# Interface edits in a minibinder against Psyc_0800

The target is the YcgL domain-containing protein Psyc_0800 from Psychrobacter arcticus.

Target sequence: MHCDIYKFLKHDDMYIYIARPDYPNDTDEIKDWLGVLPKDFRAGLGRSKFVMHLDLATTPALARVDKEEVLAKLASQGYFVQLPPQDVMRRQAELHARESQDSIYNT

Starting binder sequence: REIRIIMEDGKLEFYYYYDENGNEVYVIAAAAEDGTPIAVWPMTKEEYDNLTATIEKDGDYTYIIITVN

The predicted pose of the binder on its target:
Amino acid sequence: MHCDIYKFLKHDDMYIYIARPDYPNDTDEIKDWLGVLPKDFRAGLGRSKFVMHLDLATTPALARVDKEEVLAKLASQGYFVQLPPQDVMRRQAELHARESQDSIYNT
Amino acid sequence: REIRIIMEDGKLEFYYYYDENGNEVYVIAAAAEDGTPIAVWPMTKEEYDNLTATIEKDGDYTYIIITVN
């Protein structure tokens, strides 16, 4: 399965994978590739930027997400959302509340 | 075998680490421009020492082909 990976300028550490099942035969298509995303979800993302194209068949591992989960989502819905790491989101919420709480080491 | 990547502003990183048995594992990683790692290709030291890379730019895109001999 080929895919394109996008980031959104308003959202740090979030990436969206878009299925390209017909690559390279779809290379000349003028298409709204992000149109596979749910309308309300897409409306909240803002401007996008292409990051890279990968062939997941020849990519043994993804760095932060399970490759098999990504493949399953690309097959079932045509996209996969890679959220920021949970410890980053937890740390941001804790800083917003109070600085008096100590951070717990994540391993 | 071949590794093929198309990127706009991303980067490749090259490093190694020791696994739980003390074996060296060499890694090529593809990262976004902000350093966020996206994909990794682990390999042996022999594979790493013998790889070749071709990098071609076409417009805003960089095409990378890495061949492991």
């Amino acid at each position: 399965m080929h895919c394109d990976i996008y980031k959104f300028l308003k959202h740090d550490d979030m990436y969206i994978y878009i299925a390209r099942p017909d690559y390279p035969n779809d290379t000349d298509e003028i298409k709204d590739w992000l149109g596979v995303l749910p309308k309300d979800f897409r409306a909240g993302l803002g401007r996008s930027k292409f990051v890279m194209h990968l062939d997941l068949a020849t990519t043994p591992a993804l760095a932060r997400v399970d490759k098999e989960e990504v493949l399953a989502k690309l097959a079932s819905q045509g996209y996969f959302v890679q959220l920021p790491p949970q410890d980053v989101m937890r740390r941001q919420a804790e800083l917003h509340a109070r600085e008096s709480q100590d951070s717990i080491y994540n391993t | 075998r071949e590794i093929r990547i198309i990127m706009e502003d991303g980067k490749l990183e090259f490093y190694y680490y020791y696994d739980e048995n003390g074996n060296e594992v060499y890694v090529i990683a593809a990262a976004a421009e902000d350093g966020t790692p996206i994909a990794v290709w682990p390999m042996t030291k022999e594979e790493y020492d013998n790889l070749t890379a071709t990098i071609e730019k076409d417009g805003d895109y960089t095409y990378i082909i890495i061949t492991v001999n």

All structures and outcomes are computed rather than measured, with each effect drawn from a comparison of predicted interfaces.

## Round 1: A31V+Y61M

Binder A31, in strand 3, only grazes target M52, while binder Y61, in strand 6, rests against target F50. A31V+Y61M is flagged as tighter in prediction than the starting design, and the variant becomes the parent, the design on which further edits are made.

V31 and M61 keep the same partners. Binder D9 gains packing and a backbone hydrogen bond with target V51, and binder T36 meets target R64. Flexible methionine may fit F50 better than a rigid ring, but this round cannot separate the two edits.

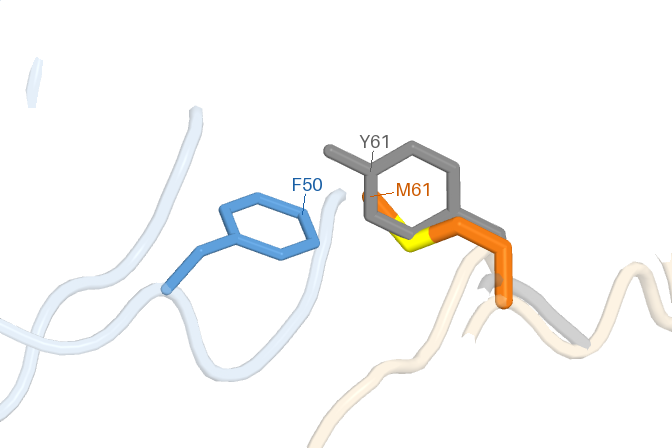
Y61M beside target F50, with the old side chain in gray, the new one in orange and the target in blue. In every panel, a dashed line is a polar contact in that particular model; some don't hold up in repeat predictions, and the text doesn't count them.

## Round 2: I6Q

Binder I6, in strand 1, lies against target H53 and shares a backbone hydrogen bond with it. Against the target, I6Q makes for a worse predicted binder than the parent and is dropped.

Q6 keeps both interactions and adds a hydrogen bond to target Y23. Contacts appear near the target's C-terminus, while binder D9 loses its hold on target V51. The new hydrogen bond apparently does not repay the loss of a branched, nonpolar side chain where the strands pair.

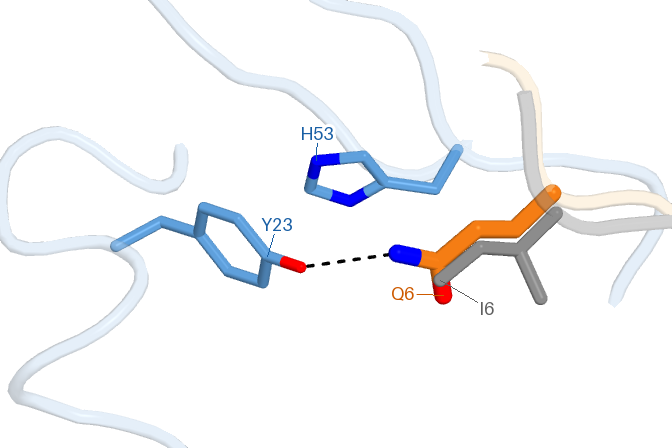
I6Q with target Y23 and H53, the old binder superposed on the new pose.

## Round 3: K11Y+P37E

Binder K11, in strand 2, has no stable target contact, and binder P37, in a loop, sits against target A63 and R64. The expectation is that K11Y+P37E leaves binding about unchanged, so the parent stays.

Y11 finds no lasting partner either, and E37 only skims A63 and R64. The proline's packing may contribute little, although the two edits could offset each other.

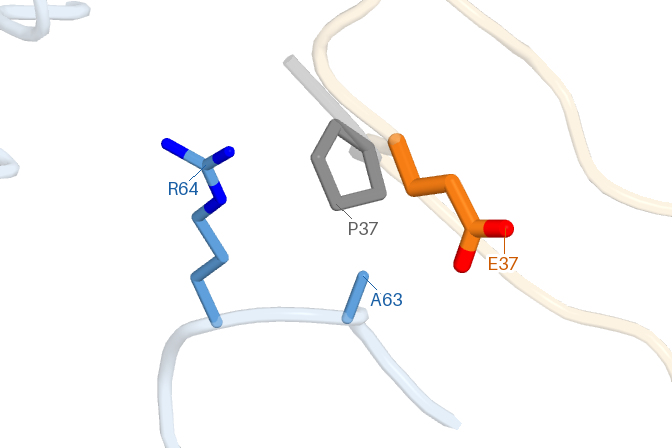
P37E with target A63 and R64.

## Round 4: V40L

Binder V40, in strand 4, contacts target A61 through both packing and a backbone hydrogen bond. The modelled complex bearing V40L is likely tighter than that of the parent, and the edit is carried forward.

L40 preserves the backbone bond but now leans on target A63. Binder I5 also gains contact with target M52, and binder A39 with target L54, while binder D9 releases target V51. The longer aliphatic side chain may seat the binder more snugly on this nonpolar surface.

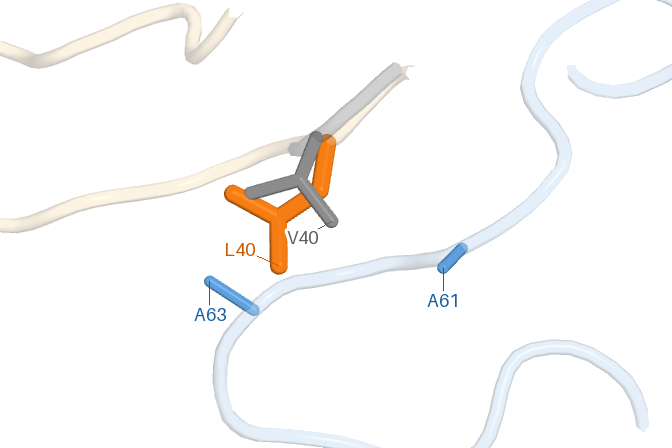
V40L with target A61 and A63.

## Round 5: P37E

In the current parent, binder loop residue P37 lies against target A63. Made alone, P37E registers as probably indistinguishable from the parent in predicted binding and is not retained.

E37 again brushes target A63 and R64. Binder I5 loses contact with target M52, and binder T36 its hydrogen bond to target Y15. The tolerance suggests that close packing at position 37 is dispensable.

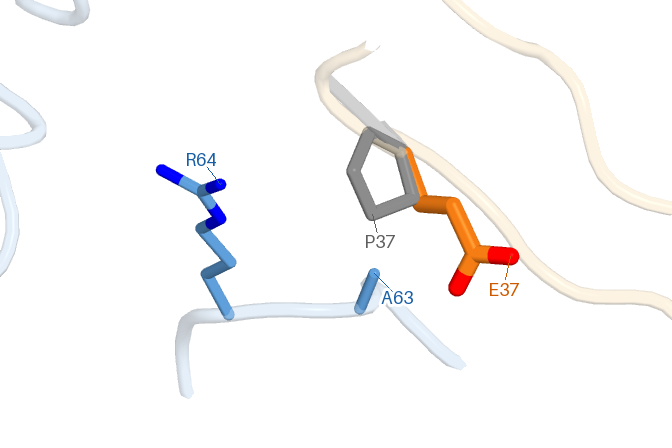
P37E beside target A63 and R64.

## Round 6: N21D

Binder N21 occupies a loop and makes no persistent contact with the target. N21D yields an essentially unchanged binder in the prediction, and the parent is kept.

D21 likewise has no steady partner. The added negative charge is presumably too far from the interface to matter.

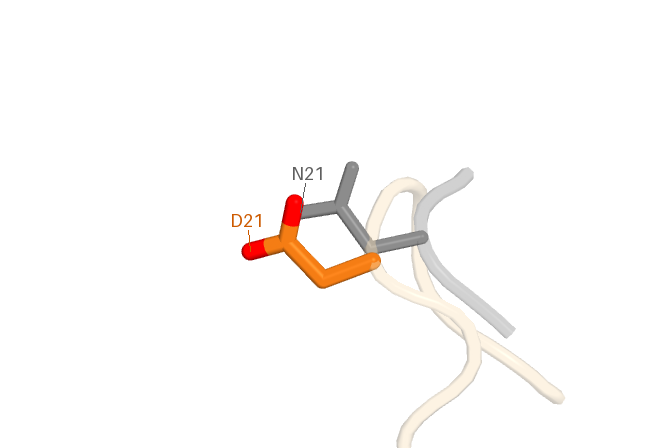
N21D, with no target residue near enough to draw.

## Round 7: L40P

Binder L40 touches target A63, and its strand 4 backbone hydrogen-bonds to that of target A61. The prediction is that L40P weakens binding greatly, so L40 remains.

The variant cannot be placed reliably on the target, so its contacts are unknown. Proline lacks an amide hydrogen and fits poorly within strands, which could disrupt the pairing with A61 or the binder's own sheet.

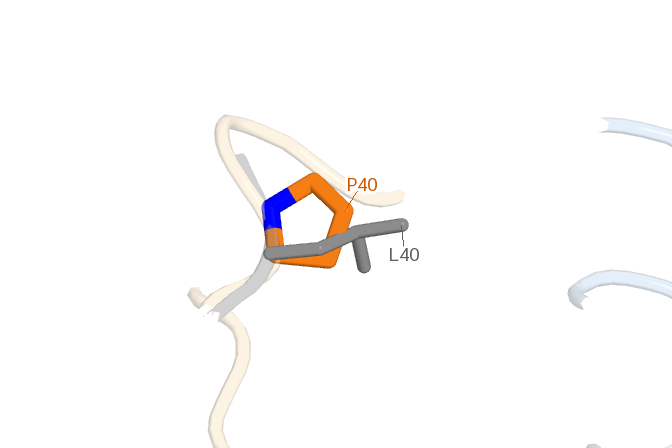
L40P, with the old binder superposed on the new pose and no target residue within drawing range.

## Round 8: M61Y

Binder M61 rests on target F50, and this edit restores the starting tyrosine. The complex with M61Y is computed to be looser than the parent complex, and the reversion is discarded.

Y61 still meets F50, but binder I5 parts from target M52 and binder A39 from target L54, while contacts form with target H96 and D102. Because binder V31 is unchanged, the comparison isolates a preference for methionine, possibly because it adapts to F50 without displacing other contacts.

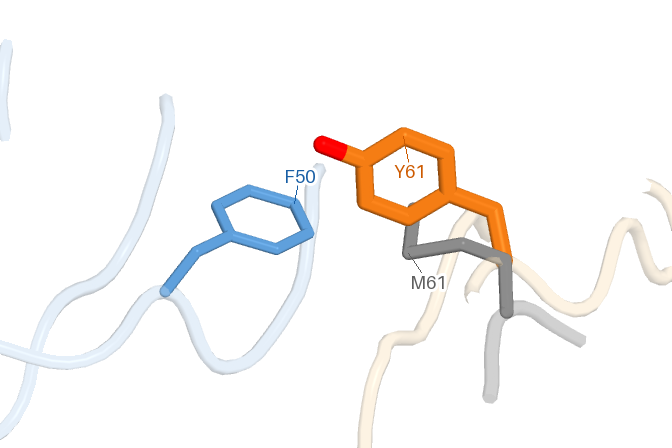
M61Y with target F50, the old binder overlaid on the new pose.

## Round 9: L40E

In strand 4, binder L40 supplies a nonpolar contact with target A63 and a backbone bond to target A61. L40E is flagged as probably looser than the parent in the model and is set aside.

E40 maintains both interactions, yet the contacts of binder I5 with target M52 and binder A39 with target L54, which arrived with leucine, disappear. A carboxylate is plausibly a poor neighbour for these alanines, since they offer little to replace its bound water.

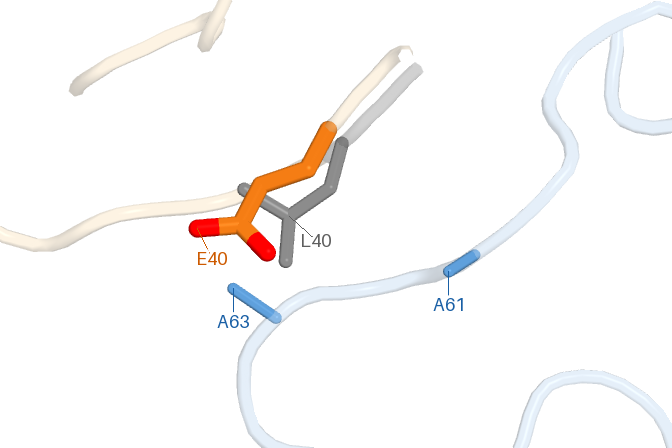
L40E with target A61 and A63.

## Round 10: R1S

Binder R1 opens strand 1 and has no consistent target partner. Against the target, R1S makes for a better predicted binder, and this variant becomes the parent.

S1 has no stable contact either, and the rest of the interface shows no change. The contacts do not explain the gain.

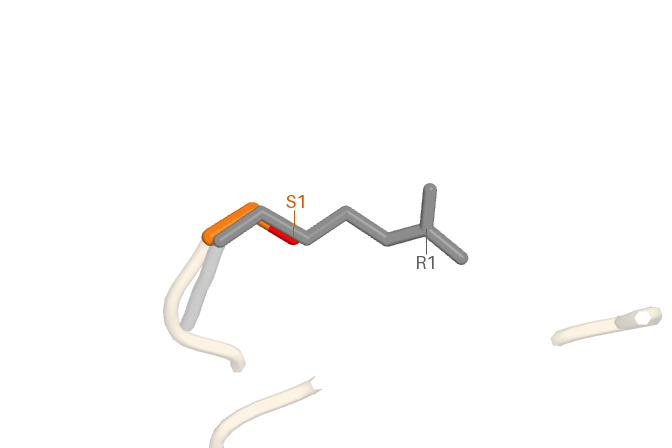
R1S, with no target residue close enough to show.

## Round 11: I6Y

Binder I6 engages target H53 through packing and backbone pairing. I6Y is expected to weaken binding substantially, and the parent stands.

Y6 retains the H53 interactions and both hydrogen-bonds to and lies against target Y23. Contacts appear near the target's C-terminus, but binder I5 loses target M52 and binder A32 loses target Y15. As with glutamine, reaching Y23 brings no net benefit, perhaps because the site suits a compact aliphatic residue.

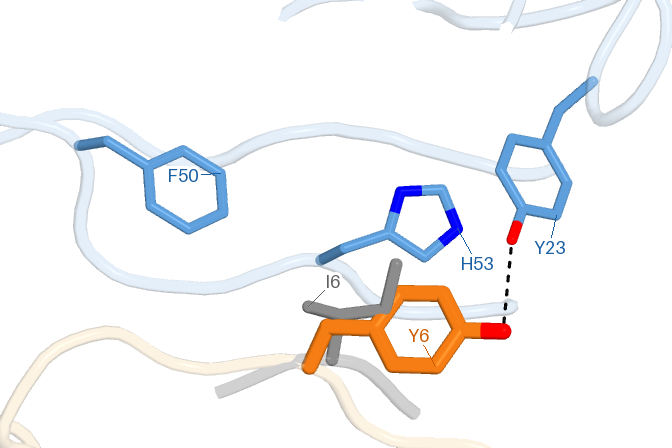
I6Y with target Y23, F50 and H53.

## Round 12: I6H

Histidine now replaces binder I6, the strand 1 partner of target H53. The modelled complex bearing I6H is likely far looser than that of the parent, which is retained.

No dependable binding arrangement emerges, so new contacts cannot be assigned. Glutamine, tyrosine and histidine all add polarity and remove β-branching, and either change could unsettle the strand pairing.

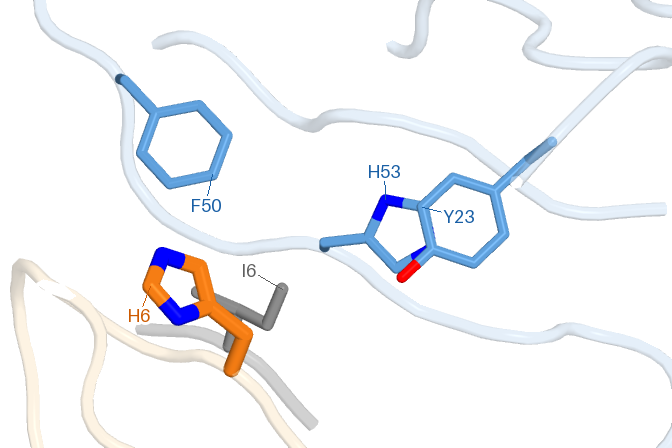
I6H with target Y23, F50 and H53.

## Round 13: W41L

Binder W41, in strand 4, nestles against target L54, T59 and P60 and hydrogen-bonds to the backbone of target T58. W41L registers as much looser than the parent in the prediction and is dropped.

L41 keeps only the P60 contact, and binder I3 also comes to touch P60. Leucine has neither the broad face nor the NH donor of an indole, so hydrophobicity alone appears insufficient here.

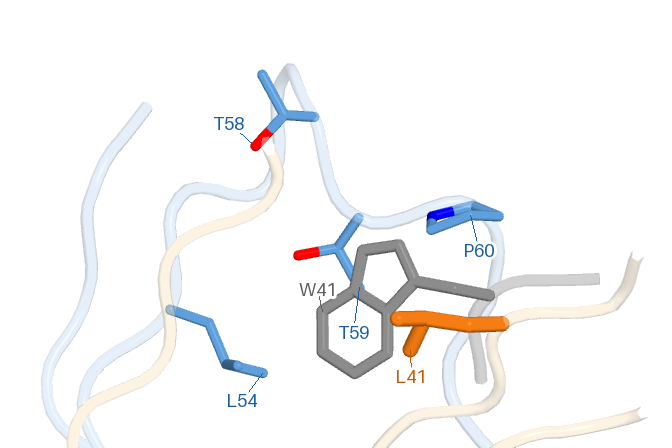
W41L with target L54, T58, T59 and P60.

## Round 14: M61Y

Binder M61, which contacts target F50, is again changed to tyrosine, now in the parent carrying S1. M61Y makes for a far worse predicted binder, and methionine stays.

Y61 remains on F50, but binder E8 loses its packing against target K49 and F50, and binder I5 again separates from target M52. The recurring loss at I5 supports the inference that the bulkier ring disturbs the seating of strand 1.

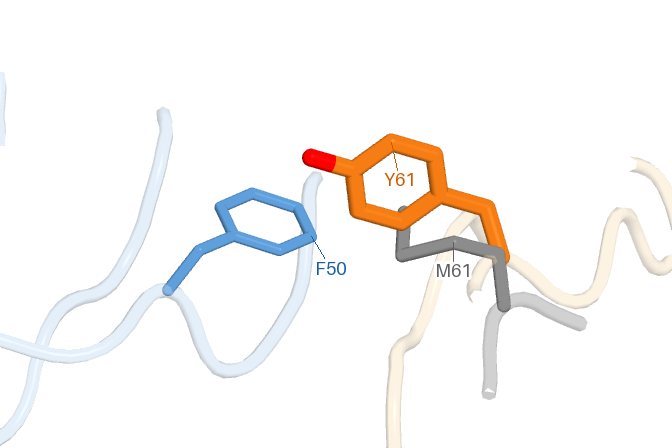
M61Y beside target F50.

## Round 15: P42V

Binder P42, in strand 4, sits against target P60. The prediction is that P42V weakens binding sharply, so the parent is unchanged.

V42 makes only glancing contact with P60. Binder E8 loses its packing with target F50, and binder T36 its hydrogen bond to target D13. Proline may provide both a matching surface and a backbone restraint that positions the neighbouring binder W41.

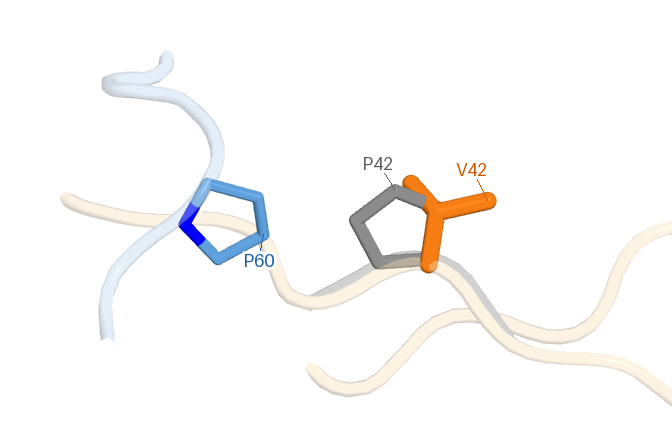
P42V with target P60.

## Round 16: I3Q+M61Y

Binder I3, in strand 1, scarcely reaches target T58, while binder M61 lies on target F50. The complex bearing I3Q+M61Y is computed to be far looser than the parent complex, and neither edit is kept.

Q3 gains packing and a hydrogen bond with T58, and Y61 still touches F50. Binder E8 loses contact with F50, and binder T36 its bond to target D13. M61Y alone is strongly unfavorable in this parent and could account for the result, leaving the effect of I3Q unresolved.

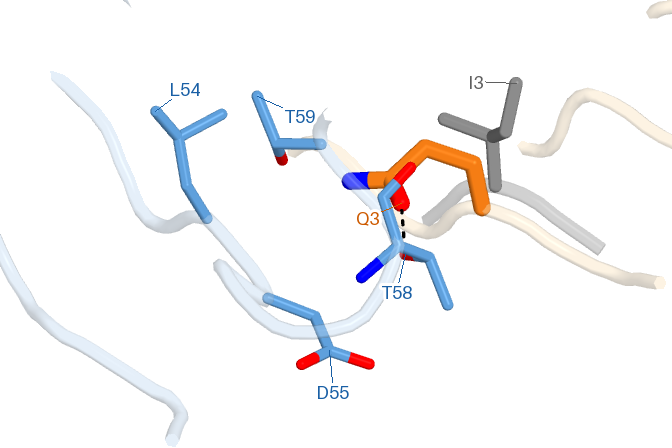
I3Q with target L54, D55, T58 and T59.

## Final design and target preferences

The best design is the round 10 variant, carrying R1S+A31V+V40L+Y61M. Its predicted binding is far better than that of the starting design, and its interface is modelled with moderate confidence.

Final binder sequence: SEIRIIMEDGKLEFYYYYDENGNEVYVIAAVAEDGTPIALWPMTKEEYDNLTATIEKDGDMTYIIITVN

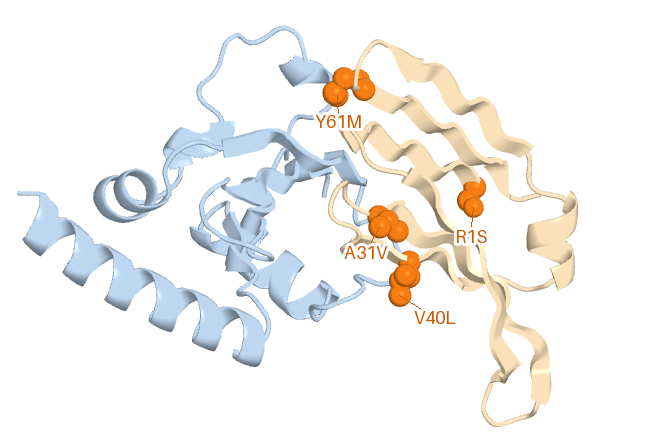
The whole final complex, with the target in pale blue, the binder in pale orange and side chains that differ from the start as orange spheres.

The predictions favor a binder that pairs its backbone with two stretches of the target: binder I6 and E8 with target H53 and V51, and binder I38 and L40 with target A63 and A61. Binder I5, M7, A30, I38 and A39 cover the hydrophobic patch at target M52 and L54. Binder D9 and E33 form salt bridges with target K49, and binder D34 with target K7, while binder T36 hydrogen-bonds to target D13 and Y15. The residues making these patch and polar side-chain contacts are never edited, so their importance is inferred from the structure alone.

Among the binder positions tested, the predictions favor branched, nonpolar isoleucine at 6, leucine at 40 against target A63, tryptophan at 41 for broad packing and its hydrogen bond, proline at 42 against target P60, and flexible methionine at 61 against target F50. Serine is preferred to arginine at position 1 for no evident reason, and the contribution of V31 is not isolated. Acidic residues at 21 and 37 are tolerated without benefit.

The predictions disfavor polar or aromatic replacements at binder position 6, proline or glutamate at 40, leucine at 41, valine at 42 and tyrosine at 61. Added hydrogen bonds to target Y23 or T58 do not rescue the variants that make them. Overall, the modelled interface rewards intact backbone pairing supported by closely fitting nonpolar side chains.